Q: The target is an HTH LytTR-type domain-containing protein from Bacteroidota: MTTDLALEYIRGRACELCYGKEYTIRFRHFVLQPHESRMIDGHNQFFILVEPYCLIRVESATAIFDLSEDKANELEYEHRGTIVLLNQSVFLNHARFIQVIPKICTPCP

The starting nanobody, numbered sequentially, is: DVQLQASGGGSVQAGGSLRLSCVASQNIFGFGFPGWYRQVPGSQRERVALIEGDYIKYAGSVEGRFTISRDNAKNSIYLQMNNLKPEDSAVYYCRAVAYGDYWGQGTQVTVSS

Predicted starting complex, target first:
Amino acid sequence: MTTDLALEYIRGRACELCYGKEYTIRFRHFVLQPHESRMIDGHNQFFILVEPYCLIRVESATAIFDLSEDKANELEYEHRGTIVLLNQSVFLNHARFIQVIPKICTPCP
Amino acid sequence: DVQLQASGGGSVQAGGSLRLSCVASQNIFGFGFPGWYRQVPGSQRERVALIEGDYIKYAGSVEGRFTISRDNAKNSIYLQMNNLKPEDSAVYYCRAVAYGDYWGQGTQVTVSS
């Protein structure tokens, strides 16, 4: 997913999740050594995977996204809560996300 | 470094029950999504049950029969397994995903028909 498409998606999702106009984003880039795993604490936030690399596993309480099995699945780009990144390869690898942080949770009608 | 000790496995007849326990060397199960996994030799490890905050998720094959619970005061998670079936036979692993990714040593569960 490109950055521009991801930002438009976030705008729509923020409305659906009752964030209203009150949220922030942070660009996150992780460099992972072979077989390295890394935990990211997301609390009440979500992450959009951008420029996905092969042989990365993204795990959360709700789903496991394994690019070695389904590398073109755009519907698996959103991850909520705590996530684990695993570099499943024997090479240095990358994972890029947009982190979406609500400032105030207000119900949407 | 966090160490996880799994216990409670054993042999049981189909329809029986077992309760697995996992004790951590420090307070870690209050964070991330701790849970239980199982593996049959020659297969990939599968997720059985996990907790994150108030959210609990089970594998479809065990829903209604297995119950995960957590006791943060004892640094422990549990898996109550009821109405066990031969296909539940596996090595069961506990996992803590918090400040790192930690696995217990596993405990064998064997269900005979």
């Amino acid at each position: 997913m490109t950055t521009d498409l991801a930002l438009e998606y976030i705008r729509g999702r923020a409305c659906e999740l009752c964030y209203g106009k009150e949220y922030t984003i942070r660009f996150r880039h992780f460099v992972l050594q072979p077989h390295e795993s890394r935990m990211i604490d997301g609390h009440n936030q979500f992450f959009i995977l951008v420029e996905p690399y092969c042989l990365i596993r993204v795990e959360s309480a709700t789903a496991i996204f394994d690019l070695s099995e389904d590398k073109a699945n755009e519907l698996e780009y959103e991850h909520r809560g705590t996530i684990v990144l695993l570099n499943q390869s024997v090479f240095l690898n990358h994972a890029r996300f947009i982190q979406v942080i609500p400032k105030i949770c207000t119900p949407c009608p | 470094d966090v160490q996880l000790q799994a216990s409670g496995g054993g042999s049981v007849q189909a329809g029986g029950s077992l309760r697995l326990s996992c004790v951590a060397s420090q307070n870690i199960f209050g964070f991330g999504f701790p849970g239980w996994y199982r593996q049959v030799p020659g297969s990939q490890r599968e997720r059985v049950a996990l907790i994150e905050g108030d959210y609990i998720k089970y594998a479809g094959s065990v829903e209604g029969r297995f119950t995960i619970s957590r006791d943060n005061a004892k640094n422990s998670i549990y898996l109550q397994m009821n109405n066990l079936k031969p296909e539940d036979s596996a090595v069961y692993y506990c996992r803590a995903v918090a400040y790192g990714d930690y696995w217990g040593q596993g405990t064998q569960v064997t269900v005979s028909s």

A: Every structure and binding verdict here is predicted from a modelled interface, not measured.

Q: In the binder, Phe29 of CDR1 has no steady target contact, while Lys57 of CDR2 hydrogen-bonds to the backbone of target Thr62. What verdict would you give p.Phe29Ser/p.Lys57Asn?

A: Unfavourable; predicted binding goes down. No reliable pose emerges, so the new contacts are unknown and neither mutation can be singled out.

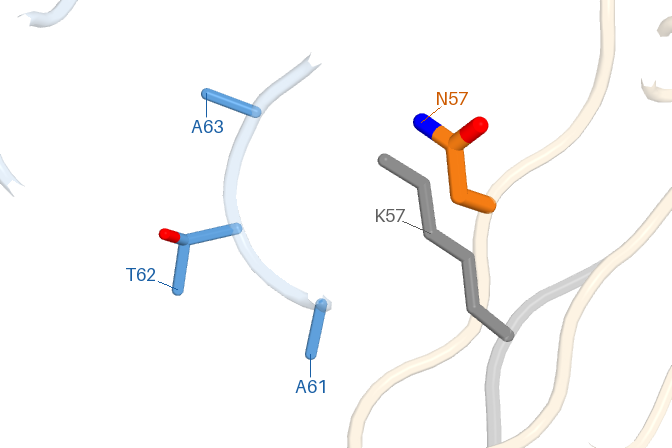
Binder p.Lys57Asn, old side chain gray and new orange, with target Ala61, Thr62 and Ala63 in blue. These views use one predicted model apiece and draw its polar contacts as dashes; the description keeps to bonds found in a majority of the models.

Q: Consider p.Gly30Asn/p.Lys57Asn, pairing the same lysine change with a glycine lacking steady contact. Does it raise, lower or preserve binding?

A: Lowers it, by prediction. The binder's placement is uncertain, leaving the cause open.

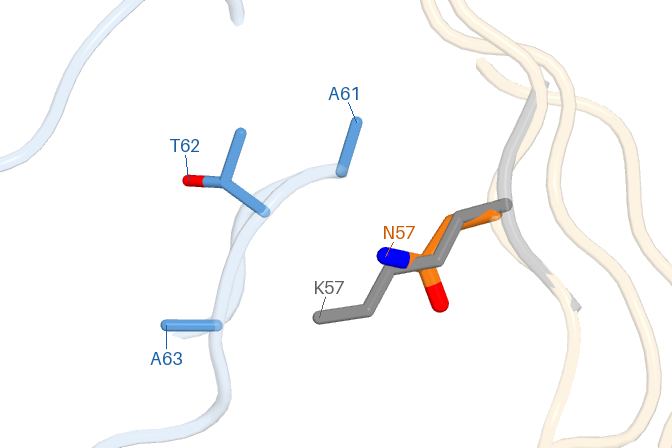
Mutation p.Lys57Asn overlaid on the earlier pose, with target Ala61, Thr62 and Ala63.

Q: Binder Arg95, in CDR3, forms a salt bridge with target Glu59. Is p.Lys57Asp/p.Arg95Tyr predicted to strengthen or weaken binding?

A: Predicted to weaken it, with no dependable pose. Tyrosine cannot replace that charge pairing, which may contribute.

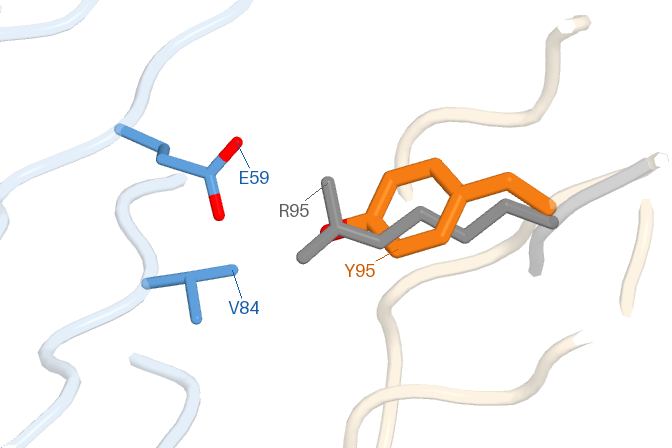
Mutation p.Arg95Tyr overlaid near target Glu59 and Val84.

Q: Binder Glu52, in CDR2, rests against target Ala61 and hydrogen-bonds to Thr82's side chain and backbone. Your verdict on p.Glu52Leu/p.Lys57Thr?

A: Unfavourable; computed binding drops. The new contacts are unresolved, but leucine's side chain cannot make those hydrogen bonds.

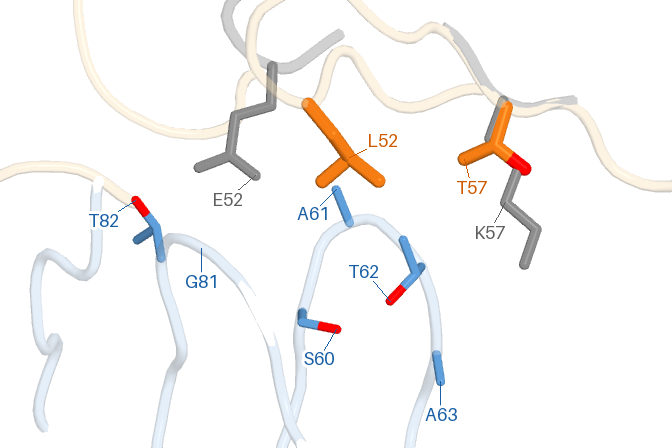
Overlay of p.Glu52Leu/p.Lys57Thr with target Ala61, Thr62 and Thr82.

Q: Binder Gly32 grazes target Thr82, and binder Tyr99 grazes target Met39. Does p.Gly32Tyr/p.Tyr99Trp raise, lower or preserve binding?

A: Lowers it in the prediction, without a clear pose. Both mutations add bulk, possibly crowding the interface's edge.

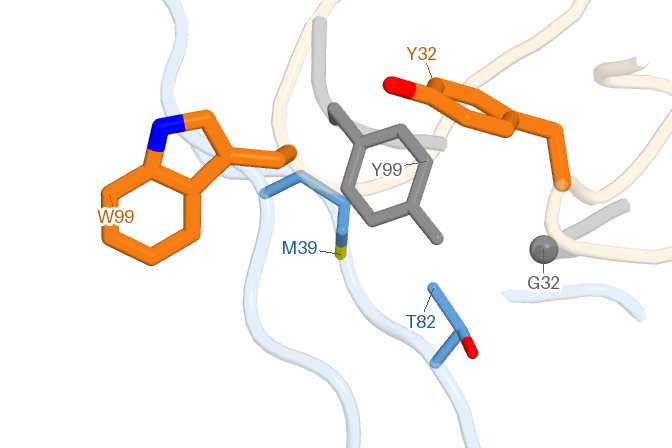
Overlay of p.Gly32Tyr/p.Tyr99Trp with target Met39 and Thr82.

Q: Would p.Gly32Thr/p.Arg95Tyr, changing that glycine and the salt-bridging arginine, strengthen or weaken binding?

A: It is predicted to weaken it. The geometry is uncertain, though target Glu59 presumably loses a positive partner again.

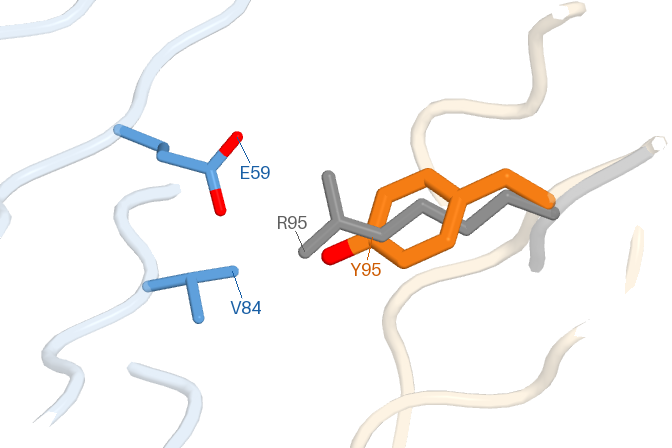
Mutation p.Arg95Tyr superimposed beside target Glu59 and Val84.

Q: Binder Leu50, in CDR2, lies against target Ala61. How would you judge p.Gly32Asn/p.Leu50Glu?

A: Unfavourable; modelled binding falls. No trustworthy pose results, but burying a charge against alanine's methyl group could be costly.

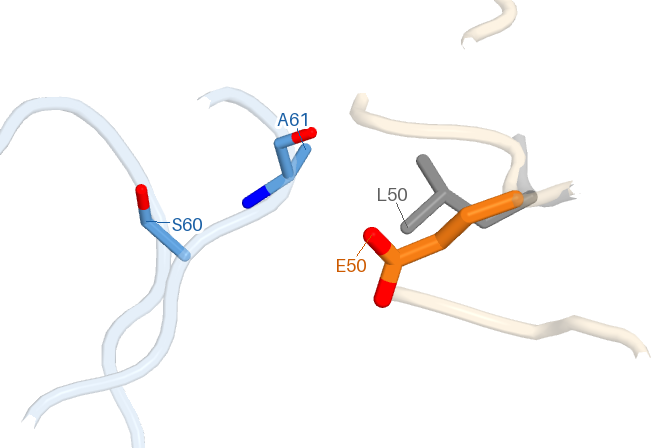
Mutation p.Leu50Glu overlaid near target Ser60 and Ala61.

Q: Consider p.Leu50Tyr/p.Arg95Asp, at the contacts with target Ala61 and Glu59. Is binding raised, lowered or preserved?

A: Lowered, computationally. Placement is unclear; binder Asp95 might repel the glutamate that arginine attracts.

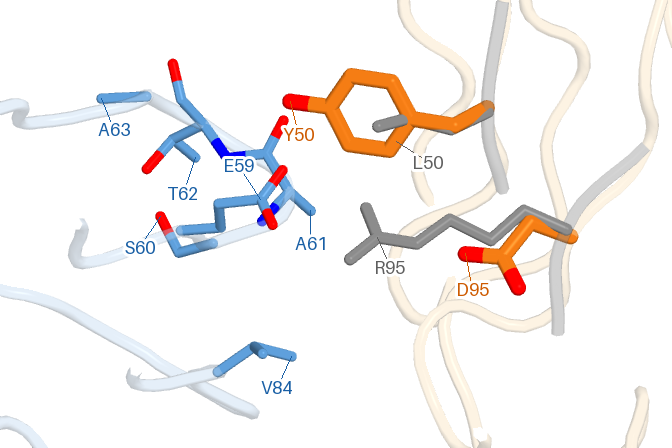
Overlay of p.Leu50Tyr/p.Arg95Asp with target Glu59, Ser60 and Ala61.

Q: Is p.Lys57Leu/p.Arg95Asn, at the contacts with target Thr62 and Glu59, expected to strengthen or weaken binding?

A: Expected to weaken it, with no settled pose. Losing a hydrogen-bond donor and a salt bridge together is a plausible cause.

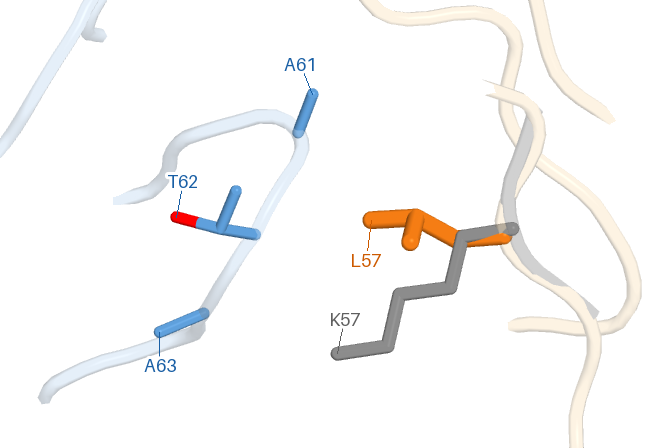
Mutation p.Lys57Leu overlaid near target Ala61, Thr62 and Ala63.

Q: What is the verdict on p.Gly32Tyr/p.Glu52Gln, both beside target Thr82?

A: Unfavourable; predicted binding declines, and the contacts are undetermined. Glutamine can still hydrogen-bond, so the lost charge or tyrosine's bulk may matter.

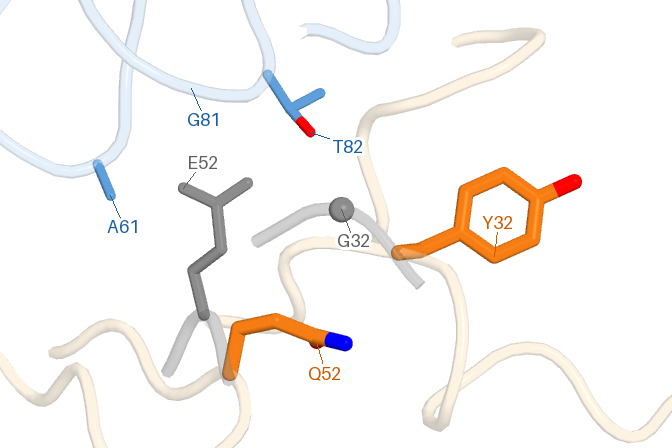
Overlay of p.Gly32Tyr/p.Glu52Gln with target Ala61, Gly81 and Thr82.

Q: Binder Tyr55, in CDR2, leans on target Ala61 and Thr62. Does p.Tyr55Asn/p.Arg95Asn raise, lower or preserve binding?

A: Lowers it, as modelled. The pose is unreliable, perhaps because aromatic packing and the salt bridge go together.

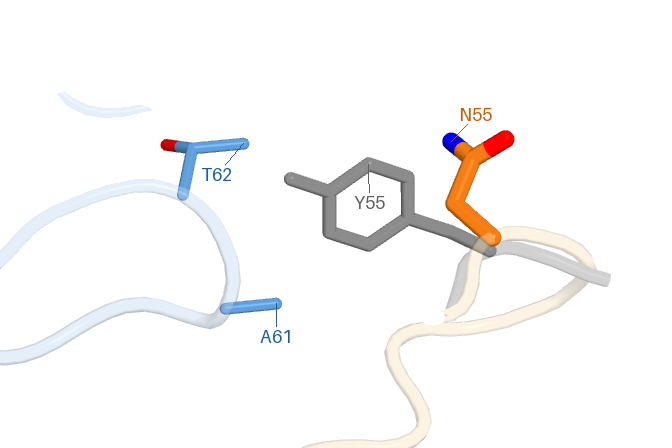
Mutation p.Tyr55Asn superimposed beside target Ala61 and Thr62.

Q: Binder Phe33, in CDR1, covers target Glu59, Ser60, Ala61 and Thr82. Does p.Phe33Leu/p.Glu52Met strengthen or weaken binding?

A: It is predicted to weaken it. New contacts are uncertain, but the pair removes a broad ring and a hydrogen-bonding carboxylate, either potentially important.

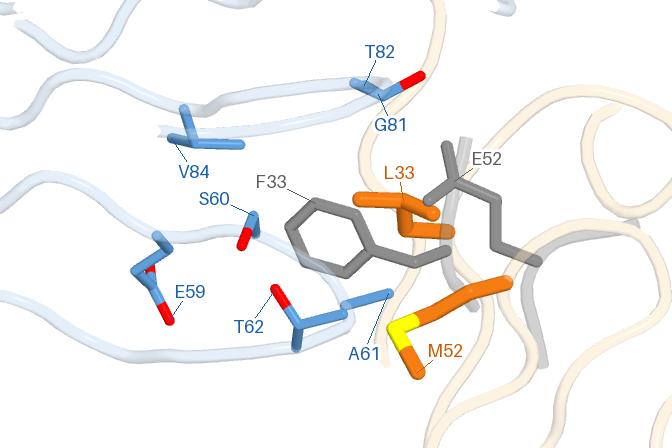
Overlay of p.Phe33Leu/p.Glu52Met with target Glu59, Ala61 and Thr82.

Q: Binder Asp101, in CDR3, brushes target Ser37 and Val84. Your verdict on p.Glu52His/p.Asp101Arg?

A: Unfavourable; computed binding goes down, without a credible pose. Histidine may not reproduce glutamate's bonds to target Thr82.

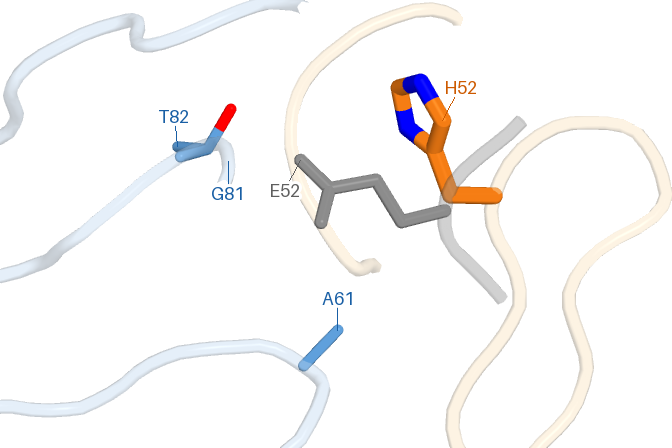
Mutation p.Glu52His overlaid near target Ala61, Gly81 and Thr82.

Q: Binder Ala98 just reaches target Met39. Does p.Tyr55Trp/p.Ala98Ser raise, lower or preserve binding?

A: Lowers it, by prediction. Placement is doubtful; the larger ring might fit poorly against target Ala61 and Thr62.

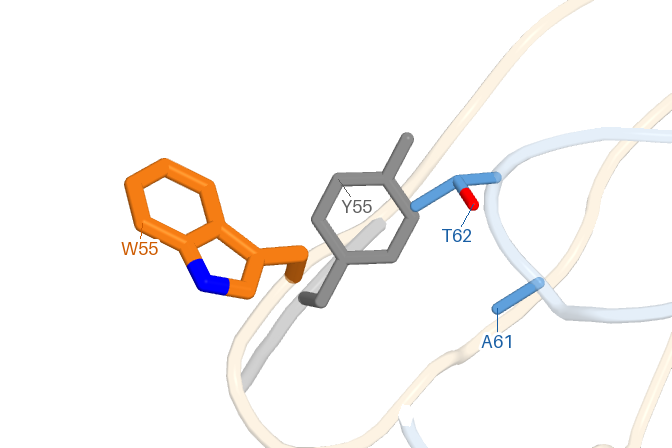
Mutation p.Tyr55Trp overlaid near target Ala61 and Thr62.

Q: Is p.Phe33Trp/p.Lys57Glu, changing the ring over target Glu59 and the lysine bonded to target Thr62, predicted to strengthen or weaken binding?

A: Neither; predicted binding stays about the same, and the start remains the running best. Binder Trp33 contacts target Glu59, Ser60, Ala61 and Val84 and hydrogen-bonds to Thr82's backbone, while binder Glu57 only skims target Ala61 and Thr62. Binder Gln44 gains a hydrogen bond to target Arg57. However, binder Glu52 loses both bonds to target Thr82, and binder Tyr55 its packing against target Ala61. Gains and losses may cancel.

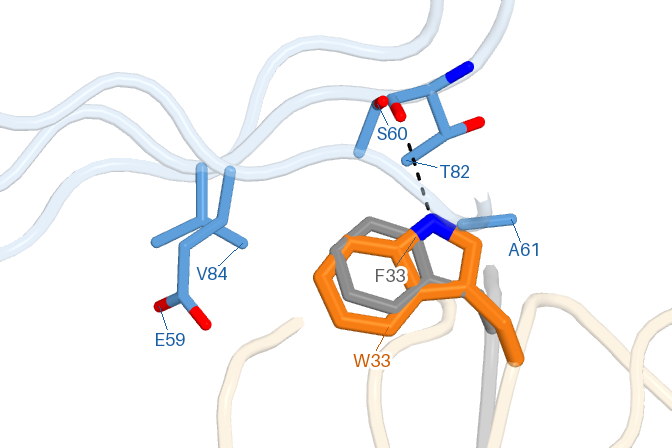
Mutation p.Phe33Trp with target Glu59, Ser60, Ala61, Thr82 and Val84.

Q: Binder Pro34, in CDR1, makes no lasting target contact. What verdict would you give p.Pro34Met/p.Lys57Asn?

A: Favourable; predicted binding goes up, making this the running best. Binder Asn57 sits against target Ala61 and hydrogen-bonds to Glu76 and Ser60's backbone. Target His43 gains packing from binder Phe31 and a hydrogen bond from binder Glu52. Binder Met34 has no steady contact, yet the same asparagine appears in two losing pairs, so replacing proline may let the loop adjust and these contacts form.

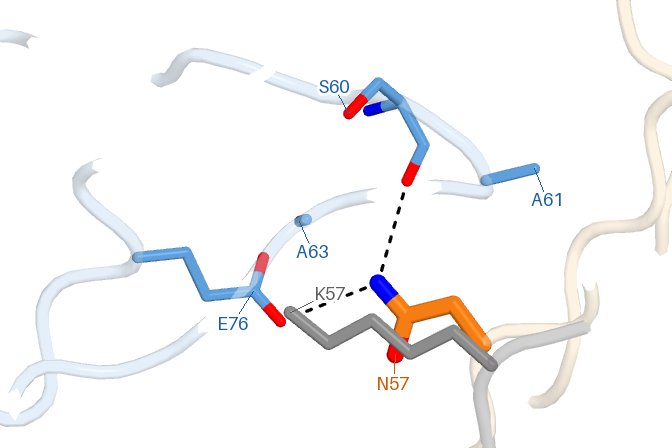
Mutation p.Lys57Asn, old binder overlaid on the new pose, with target Ser60, Ala61 and Glu76.

Q: Consider p.Phe31Leu/p.Arg95Leu on that design, at the contacts with target His43 and Glu59. Does it raise, lower or preserve binding?

A: Lowers it sharply in the prediction. No convincing pose remains, possibly reflecting loss of both the ring and the salt bridge.

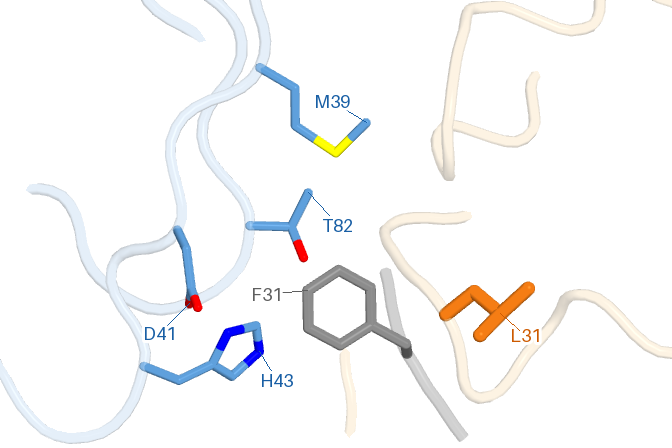
Mutation p.Phe31Leu overlaid near target Met39, Asp41 and His43.

Q: Binder Phe33 now lies on target Glu59, Ser60, Thr82 and Val84, and binder Ile56 brushes target Ala61. Does p.Phe33Asp/p.Ile56Thr strengthen or weaken binding?

A: It is predicted to weaken it greatly, so the running best stands. Contacts are unresolved, but aspartate would remove the ring's packing and could repel target Glu59.

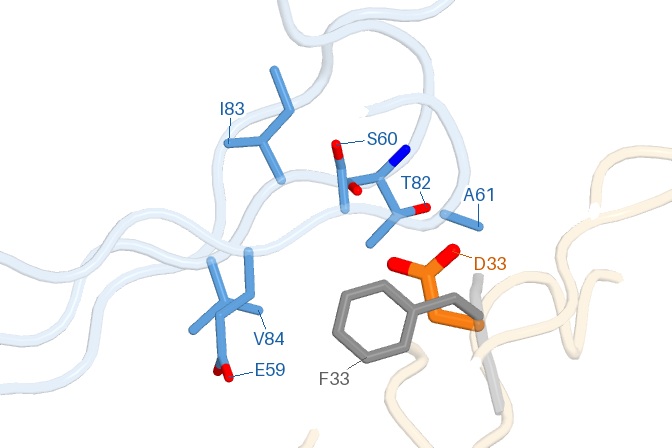
Mutation p.Phe33Asp overlaid near target Glu59, Ser60, Thr82 and Val84.

Q: Binder Phe29 still lacks steady contact, and binder Tyr99 still grazes target Met39. Your verdict on p.Phe29Ser/p.Tyr99Arg?

A: Favourable; predicted binding rises, and this becomes the running best. Binder Ser29 makes no steady contact, Arg99 only grazes target Met39, and binder Phe31 loses its packing against target His43. The contacts do not explain the gain.

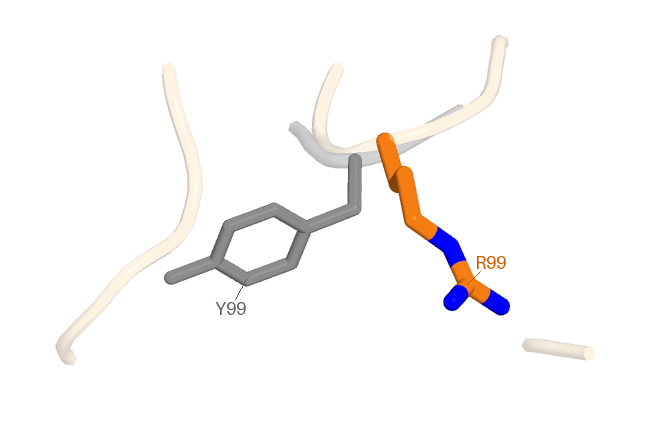
Mutation p.Tyr99Arg, with no target residue close enough to draw.

Q: Which design is best overall?

A: The one carrying p.Phe29Ser/p.Pro34Met/p.Lys57Asn/p.Tyr99Arg: DVQLQASGGGSVQAGGSLRLSCVASQNISGFGFMGWYRQVPGSQRERVALIEGDYINYAGSVEGRFTISRDNAKNSIYLQMNNLKPEDSAVYYCRAVARGDYWGQGTQVTVSS

Its predicted binding is far better than the start's, with moderate confidence in the modelled interface.

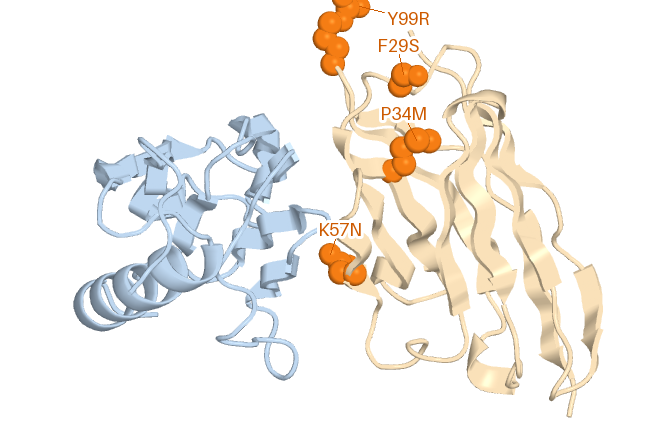
The final complex, target pale blue and binder pale orange, with changed side chains as orange spheres.

Q: What does this target want from a binder?

A: The predictions favour covering target Glu59 through Thr62, plus Thr82 and Val84. Target Glu59 takes a salt bridge from binder Arg95 and a hydrogen bond from binder Tyr37. An aromatic at binder position 33 spans this patch: phenylalanine, or tryptophan in one neutral pair.

Polar contacts come from binder Glu52, bonding to target His43 and Thr82, and binder Asn57, bonding to the backbone of target Ser60 and Ala61, though this asparagine is favoured only alongside binder Met34. Binder Leu50 and Tyr55 supply nonpolar surface around target Ala61, binder Val97 meets target Met39, Thr82 and Val84, and binder Arg47 rests on target Ile64.

The predictions discourage replacing binder Arg95, Glu52, Leu50 or Tyr55, enlarging Gly32, or removing the ring at position 33. Since every trial pairs two mutations, these preferences remain inferences.